Scientist: A phenylalanine lies amid the loops that form this site on a bacterial acyltransferase, the target of a 69-residue minibinder.

The target sequence is: MNLIDYFDYVRNNHKSKLKKLYIKLCSKIARNSIFPKVRLLFFKLSGVKIDKGVFIGVECYIDDTVPEMVSIERDVTISFRVSIIGHKENSQRGSASVAPVIIKKGAFIGANAIILPGVTIGENAIVGAGALVSKDVPSKKLAISKAAIIHE

The starting binder is: SESDAERQGRNAVNYYNAQYGKDLESVQDIAKIPKAEFRKAAREFVVVAIGGFIDLEMLLSFGDEVRAQ

Computed backbone of the complex, before any changes:
């Protein structure tokens, strides 16, 4: 995970207030559209790197602060309500960081999964629904969450 | 260019490879999987993906279509 200080990154990669608004509006249009091609177009316009053959489901959140940190390679399938996060704020330490998220060719991301900053999802890997992914998933591997634990 | 059935077929093959330690290369390789085994893997994949996103009947029909080639 390549953590970069958030404030240093923002200072060195300045975005005007108008550009920030544009990014958030594009991301909002993408997130709320029922049309797959509209979702892809507006995530690209927001700054997310998206290759050919990608499918992105409805109601996905893809980082709209540093969308350029997110790279989605060809033939990736992202299910509905997936969250992909390219920055991290740690209020306990008063710090923030950015780190790239790379979803490699042919990967499948299950519904309601959360992909944390700095994670690489390997080629043709499968992320199960609801998984919180804090570490890289190797190519051709399956990453799934465990069922809920009921405490009495 | 890639149909929904072809995309989900590819995802199902990738699930099968990951789950059972196989190395099939394409959706056409579904024909190499015993029919019952593929249908079991497809049902498992639908559960993993929360089935409402994946049309199981479409996926099973696509598998039959590939096998008939």
């Amino acid at each position: 995970m390549n953590l970069i200080d958030y404030f240093d990154y923002v200072r060195n990669n300045h975005k005007s207030k108008l550009k920030k608004l544009y990014i958030k509006l594009c991301s909002k249009i993408a997130r709320n559209s029922i049309f797959p091609k509209v979702r892809l177009l507006f995530f690209k316009l927001s700054g997310v790197k998206i290759d050919k053959g990608v499918f992105i489901g409805v109601e996905c959140y893809i980082d709209d602060t540093v969308p350029e940190m997110v790279s989605i390679e060809r033939d990736v399938t992202i299910s509905f309500r997936v969250s992909i996060i390219g920055h991290k704020e740690n209020s306990q330490r008063g710090s923030a960081s950015v780190a790239p998220v790379i979803i490699k060719k042919g990967a499948f991301i299950g519904a309601n999964a959360i992909i944390l900053p700095g994670v690489t999802i390997g080629e043709n890997a499968i992320v199960g629904a609801g998984a919180l992914v804090s570490k890289d998933v190797p190519s051709k591997k399956l990453a799934i969450s465990k069922a809920a634990i009921i405490h009495e | 260019s890639e149909s929904d059935a072809e995309r989900q077929g590819r995802n199902a093959v990738n699930y099968y490879n990951a789950q059972y330690g196989k190395d099939l290369e394409s959706v056409q390789d579904i024909a190499k999987i015993p029919k019952a085994e593929f249908r079991k893997a497809a049902r498992e994949f639908v559960v993993v993906a929360i089935g409402g996103f994946i049309d199981l009947e479409m996926l099973l029909s696509f598998g039959d279509e590939v096998r008939a080639q």

How do they meet?

Colleague: That residue, target Phe108, touches binder Asn11, Phe45, Ala49 and Phe53. The binder's first helix supplies several hydrogen bonds, while its third pairs backbone to backbone with target Ala129. The structures, and every verdict on whether binding improves, weakens or holds, are computed rather than measured.

Scientist: Take V48A/A49G, in helix 3. Binder Val48 makes that backbone bond, and Ala49 rests against target Phe108.

Colleague: The pair is predicted to be beneficial and becomes the current lead. Ala48 keeps the bond, Gly49 only grazes the target, and binder Arg7 gains hydrogen bonds to target Gly53 and Thr77. Glycine may ease a tight fit, though neither replacement is tested alone.

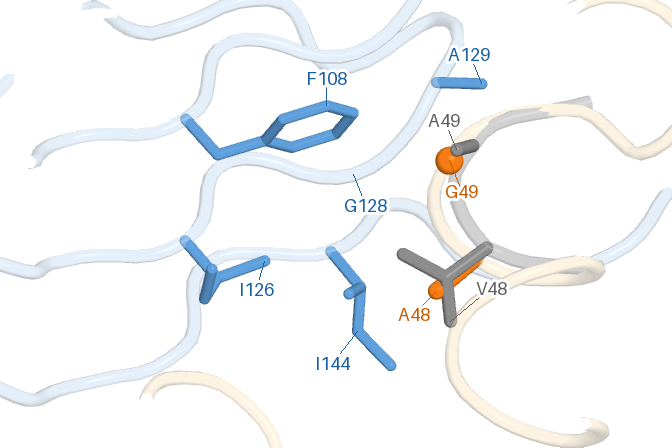
V48A/A49G near target Phe108 and Ala129, with old side chains gray, new ones orange and target residues blue. Only one of the repeated predictions is pictured each time, with dashes for its possible hydrogen bonds; a bond that most other predictions lack is treated as absent in the text.

Scientist: What about A48V/I50G? Ala48 bonds to target Ala129, and Ile50, in the binder's adjoining loop, now leans on target Phe80.

Colleague: This is predicted to be strongly beneficial, and both replacements are carried forward. Valine retains the backbone bond, while Gly50 hardly reaches Phe80. A more flexible loop could help, but the contacts don't explain so large a gain.

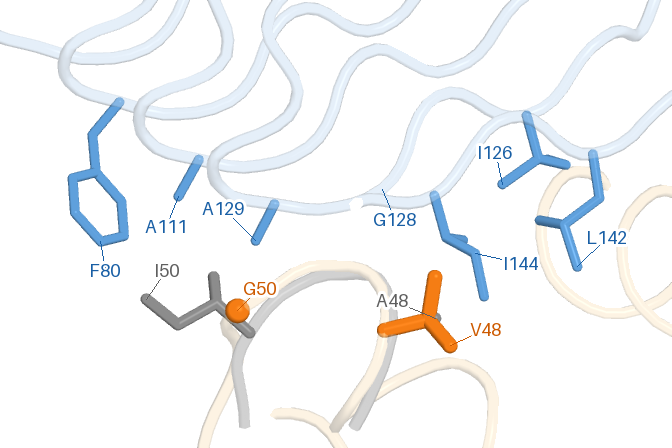
A48V/I50G beside target Phe80, Ala111 and Ala129.

Scientist: And N11A/N14S/A18F, in helix 1? Asn11 hydrogen-bonds to target Thr77 and touches Phe108, Asn14 bonds to target Gly106 and Asn124, and Ala18 meets target Lys141.

Colleague: They are predicted to be strongly deleterious. The binder cannot be placed reliably, so its new contacts are unknown. Shortening both asparagines plausibly sacrifices their hydrogen bonds.

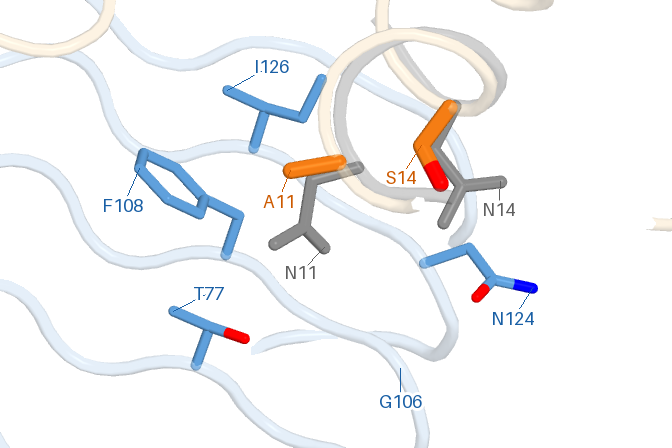
N11A/N14S with target Thr77, Gly106 and Asn124.

Scientist: How does R7Q/V48F fare? Arg7 lies against target Phe55, and Val48 bonds to target Ala129.

Colleague: The predicted effect is deleterious. Gln7 forms several hydrogen bonds, and Phe48 reaches target Ile126, Leu142 and Ile144. However, binder Arg10 loses target Asp75, and binder Asn14 its bond to target Gly106. Those losses may outweigh the additions.

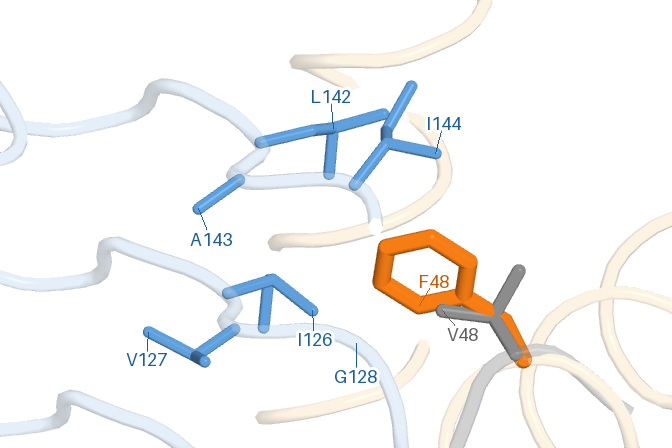
V48F among target Ile126, Leu142 and Ile144.

Scientist: Consider R7K/Y15I/A18F. On the target, Arg7 touches Phe55, Tyr15 covers Ile126 and Leu142, and Ala18 meets Lys141.

Colleague: That design is predicted to be strongly deleterious. Ile15 keeps the same partners, but Lys7 shifts to target Gly53 and Asp75, and Phe18 to Leu142. Binder Arg10 leaves Asp75 for other partners, and Asn11 loses its bond to target Thr77, suggesting a less favorable seating of helix 1.

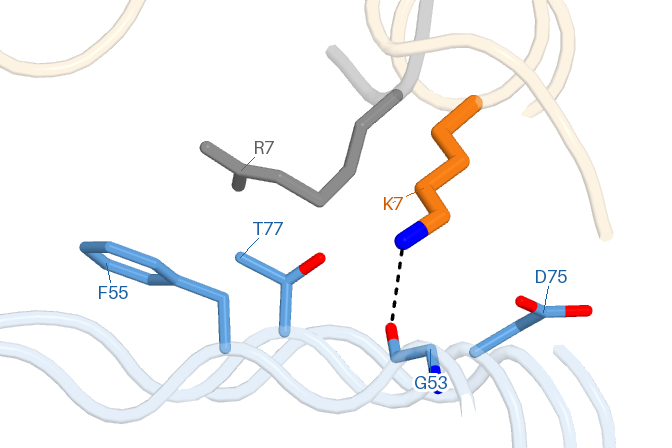
R7K near target Gly53, Phe55 and Asp75.

Scientist: And R7K/Q8I/F45Y? Arg7 contacts target Phe55, Gln8 skims target Thr77 and Phe108, and Phe45, in helix 3, presses on Phe108.

Colleague: Strongly deleterious, by prediction. Tyr45 still meets Phe108, but Lys7 only brushes target Gly53, and Ile8 has no stable partner. Helix 1 may be losing its grip, though the added hydroxyl could also matter.

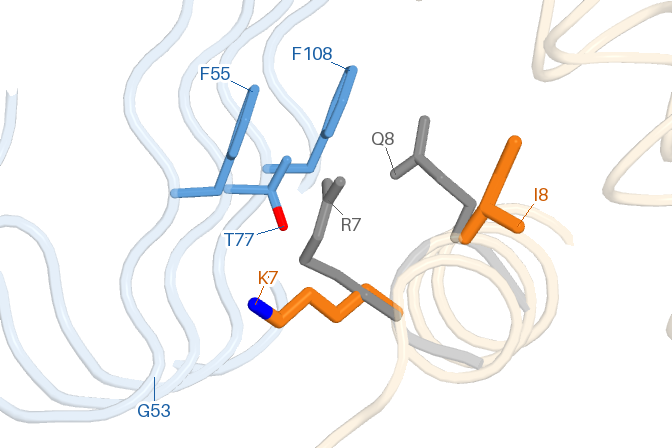
R7K/Q8I with target Phe55, Thr77 and Phe108.

Scientist: What does R7A/F45M do, given that Arg7 and Phe45 touch target Phe55 and Phe108, respectively?

Colleague: It is predicted to be deleterious. Ala7 makes no lasting contact, while Met45 stays against Phe108. The cost could come from losing arginine's reach, the aromatic ring, or both.

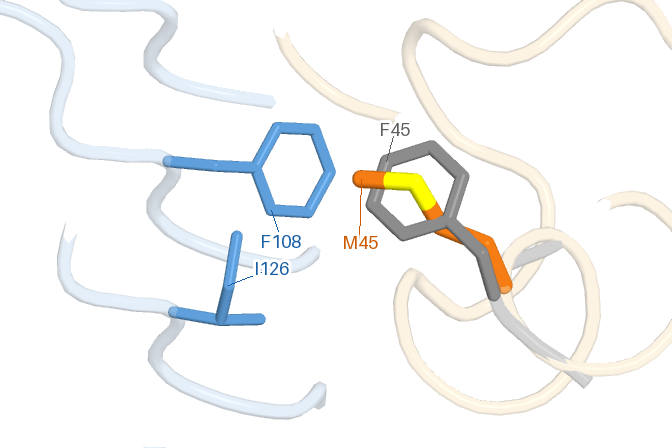
F45M beside target Phe108 and Ile126.

Scientist: Then R7M/G49N? Arg7 rests on target Phe55, and in the current lead Gly49 shares a backbone hydrogen bond with target Ala111.

Colleague: A deleterious effect is predicted. Met7 touches target Phe55 and Thr77, while Asn49 meets target Phe108 and loses the Ala111 bond. A side chain at 49 may crowd this close approach.

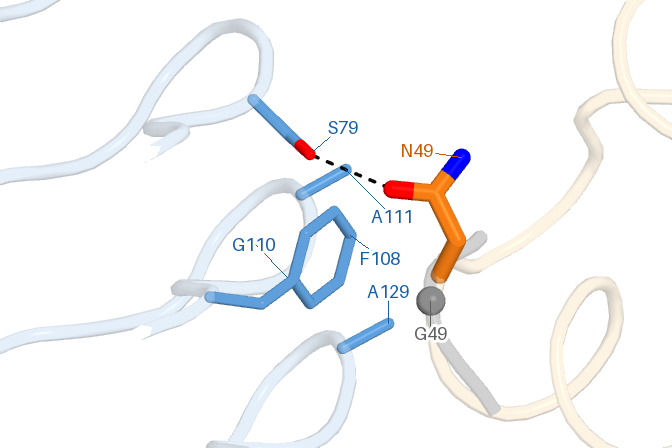
G49N near target Phe108 and Ala111.

Scientist: What of N11F/V48I/G49E? The old residues hydrogen-bond to target Thr77, Ala129 and Ala111, respectively.

Colleague: Together they are predicted to be strongly deleterious. Ile48 keeps its bond and adds target Leu142. Phe11 and Glu49 both touch target Phe108, but the Thr77 and Ala111 bonds disappear. Packing seems a poor substitute for them.

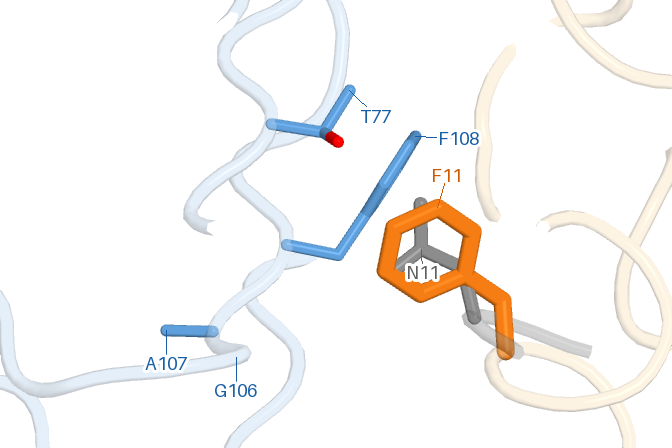
N11F with target Thr77 and Phe108.

Scientist: And R10N/N11A? Arg10 lies along target Asp75 and bonds to its backbone, while Asn11 bonds to target Thr77.

Colleague: This pair is predicted to be strongly deleterious. Asn10 has no settled contact, and Ala11 retains only target Phe108. Removing neighboring polar anchors probably loosens the helix.

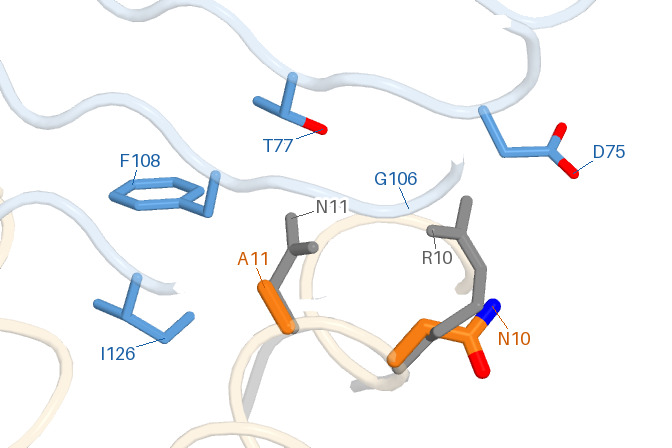
R10N/N11A near target Asp75, Thr77 and Phe108.

Scientist: How about R7G/N11E, where Arg7 meets target Phe55, and Asn11 target Thr77 and Phe108?

Colleague: The prediction is strongly deleterious. Glu11 preserves those contacts, but Gly7 loses Phe55, and binder Arg10 releases target Asp75. Glycine may destabilize the helix, and glutamate may be poorly suited beside a hydrophobic ring.

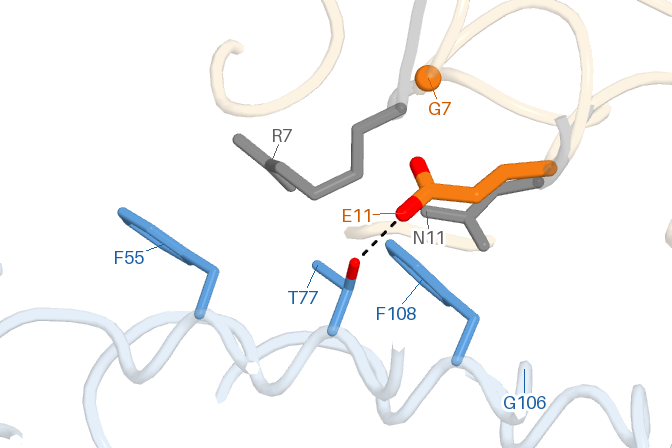
R7G/N11E beside target Phe55, Thr77 and Phe108.

Scientist: Consider Y15F/Q19R/G51M. Tyr15 covers target Ile126 and Leu142, Gln19 grazes Leu142, and the binder's loop residue Gly51 has no regular partner.

Colleague: These are predicted to be beneficial, and the design becomes the current lead. Phe15 keeps both hydrophobic partners, Arg19 remains peripheral, and Met51 reaches target Phe108. That added packing may help, as may dropping a hydroxyl near nonpolar residues, but the contributions aren't separable.

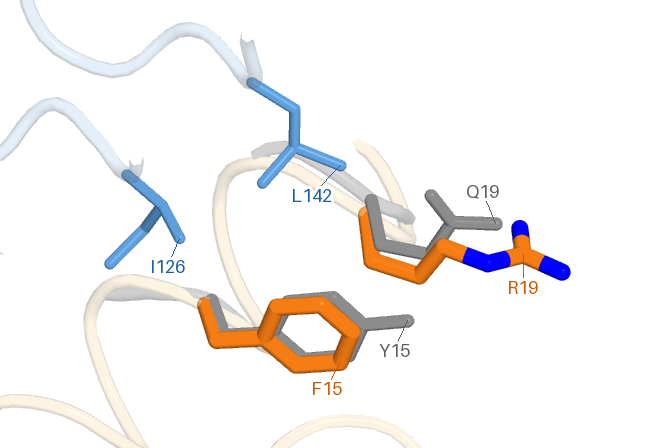
Y15F/Q19R with target Ile126 and Leu142.

Scientist: What happens with R10A/R19F/G49M? Arg10 holds target Asp75, Arg19 skims target Leu142, and Gly49 bonds to target Ala111.

Colleague: The combination is predicted to be strongly deleterious. Phe19 settles against Leu142, and Met49 keeps the backbone bond while adding contacts, including target Phe108 and Ile126. Ala10 loses Asp75, a plausible cause, although bulk at 49 could contribute.

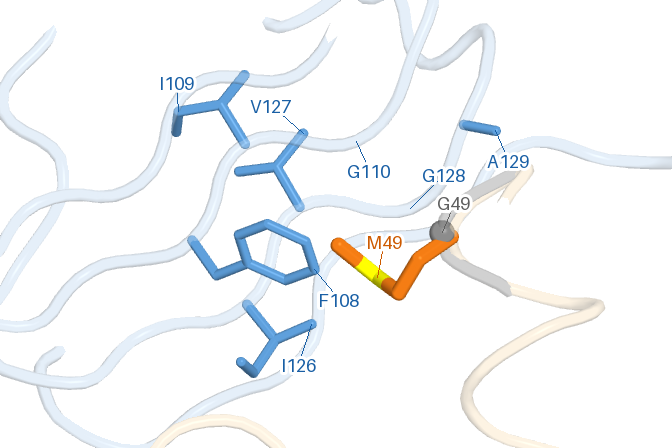
G49M among target Phe108, Ile126 and Gly128.

Scientist: And V48E/M51I? Val48 bonds to target Ala129, and Met51 lies against target Phe108.

Colleague: They are predicted to be deleterious. Glu48 keeps the bond and touches target Ile144, while Ile51 scarcely reaches Phe108. A charge in hydrophobic surroundings and a shorter, branched side chain could each be costly.

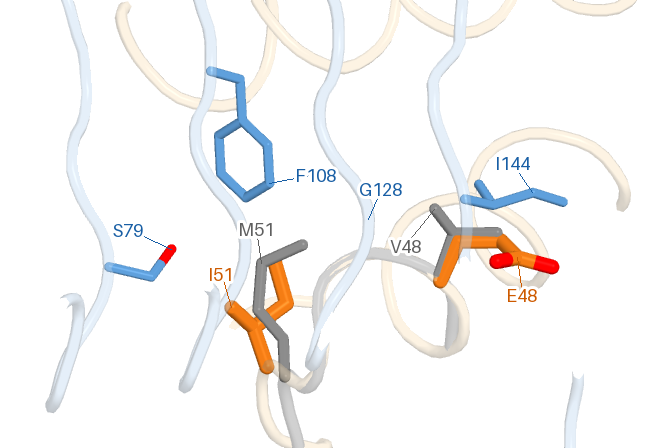
V48E/M51I near target Phe108 and Ile144.

Scientist: How does F15R/D23K/G49N do? Phe15 covers target Ile126 and Leu142, Asp23 sits in a binder loop without lasting target contact, and Gly49 bonds to target Ala111.

Colleague: It comes out as strongly deleterious in the predictions, with no dependable bound arrangement. Charge against the hydrophobic patch and crowding at 49 are only possible explanations.

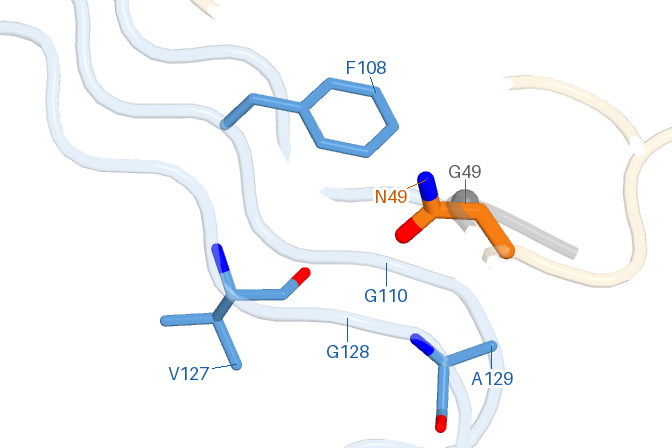
G49N, laid onto the earlier design's pose, near target Phe108 and Gly110.

Scientist: What about F45S/G49L? Phe45 touches target Phe108, and Gly49 pairs with target Ala111.

Colleague: A strongly deleterious effect is predicted. Ser45 loses contact, and Leu49 meets Phe108 without the backbone bond. Binder Met51 also loses Phe108, and Phe15 loses target Ile126, suggesting that the disturbance spreads.

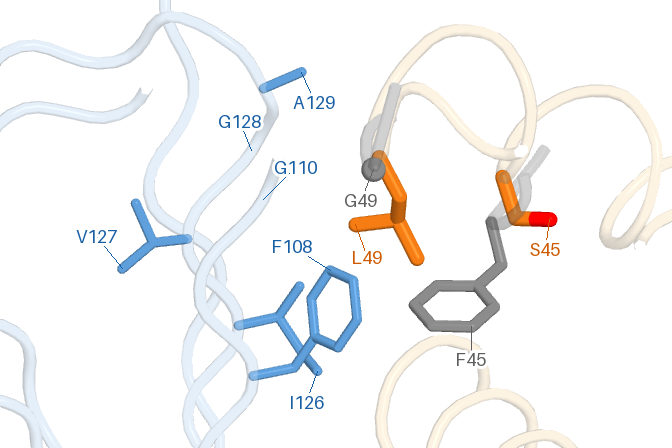
F45S/G49L beside target Phe108 and Ile126.

Scientist: And R7A/A18L? Arg7 rests on target Phe55 and bonds to Thr77, while Ala18 touches target Lys141.

Colleague: That is predicted to be deleterious. Leu18 adds target Ile126 and Lys140, but Ala7 holds nothing steadily, and binder Phe15 loses target Leu142. The extra packing apparently fails to compensate.

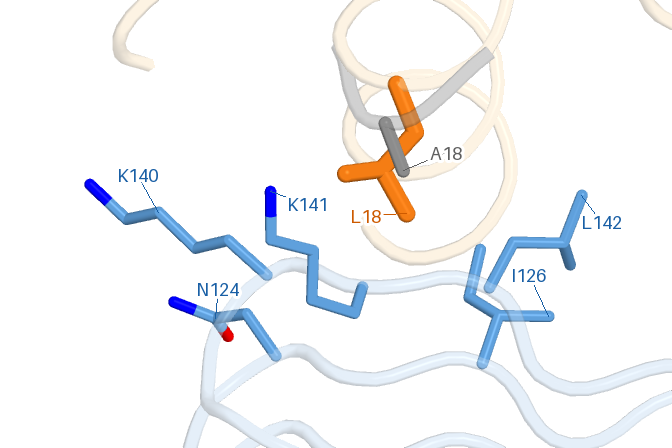
A18L with target Ile126, Lys140 and Lys141.

Scientist: Which design is best overall?

Colleague: The one carrying Y15F/Q19R/A49G/I50G/G51M, with Val48 restored. Relative to the start, these replacements together are predicted to be strongly beneficial, and the interface is modelled with confidence.

Its sequence is: SESDAERQGRNAVNFYNARYGKDLESVQDIAKIPKAEFRKAAREFVVVGGMGFIDLEMLLSFGDEVRAQ

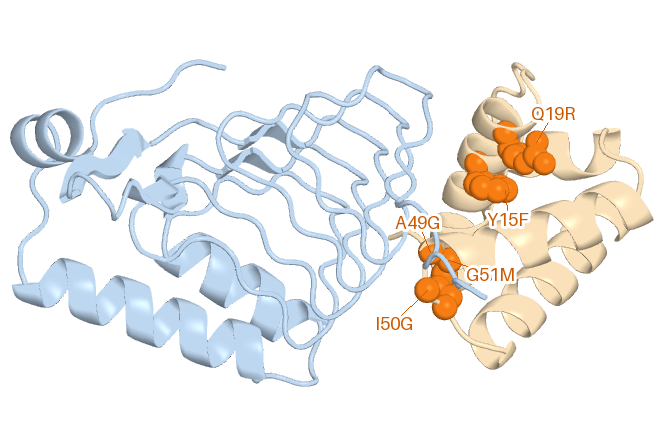
The final complex, with the target pale blue, the binder pale orange and side chains that differ from the start as orange spheres.

Scientist: So what does this target want from a binder?

Colleague: The predictions favor polar anchors along binder helix 1: long Arg7 for target Phe55 and Thr77, Arg10 for target Asp75, and compact Asn11 and Asn14 for target Thr77 and Asn124. Hydrophobic side chains complement them, with binder Phe15 on target Ile126 and Leu142, and binder Phe45 and Met51 on target Phe108. Binder Val48 and Gly49 supply backbone bonds to target Ala129 and Ala111, and small residues are favored at binder positions 18 and 50.

Because the replacements come in groups, each preference is an inference. Still, the predictions argue against replacing the polar anchors, enlarging 18 or 49, putting charge at 15 or 48, and adding contacts at the expense of existing hydrogen bonds.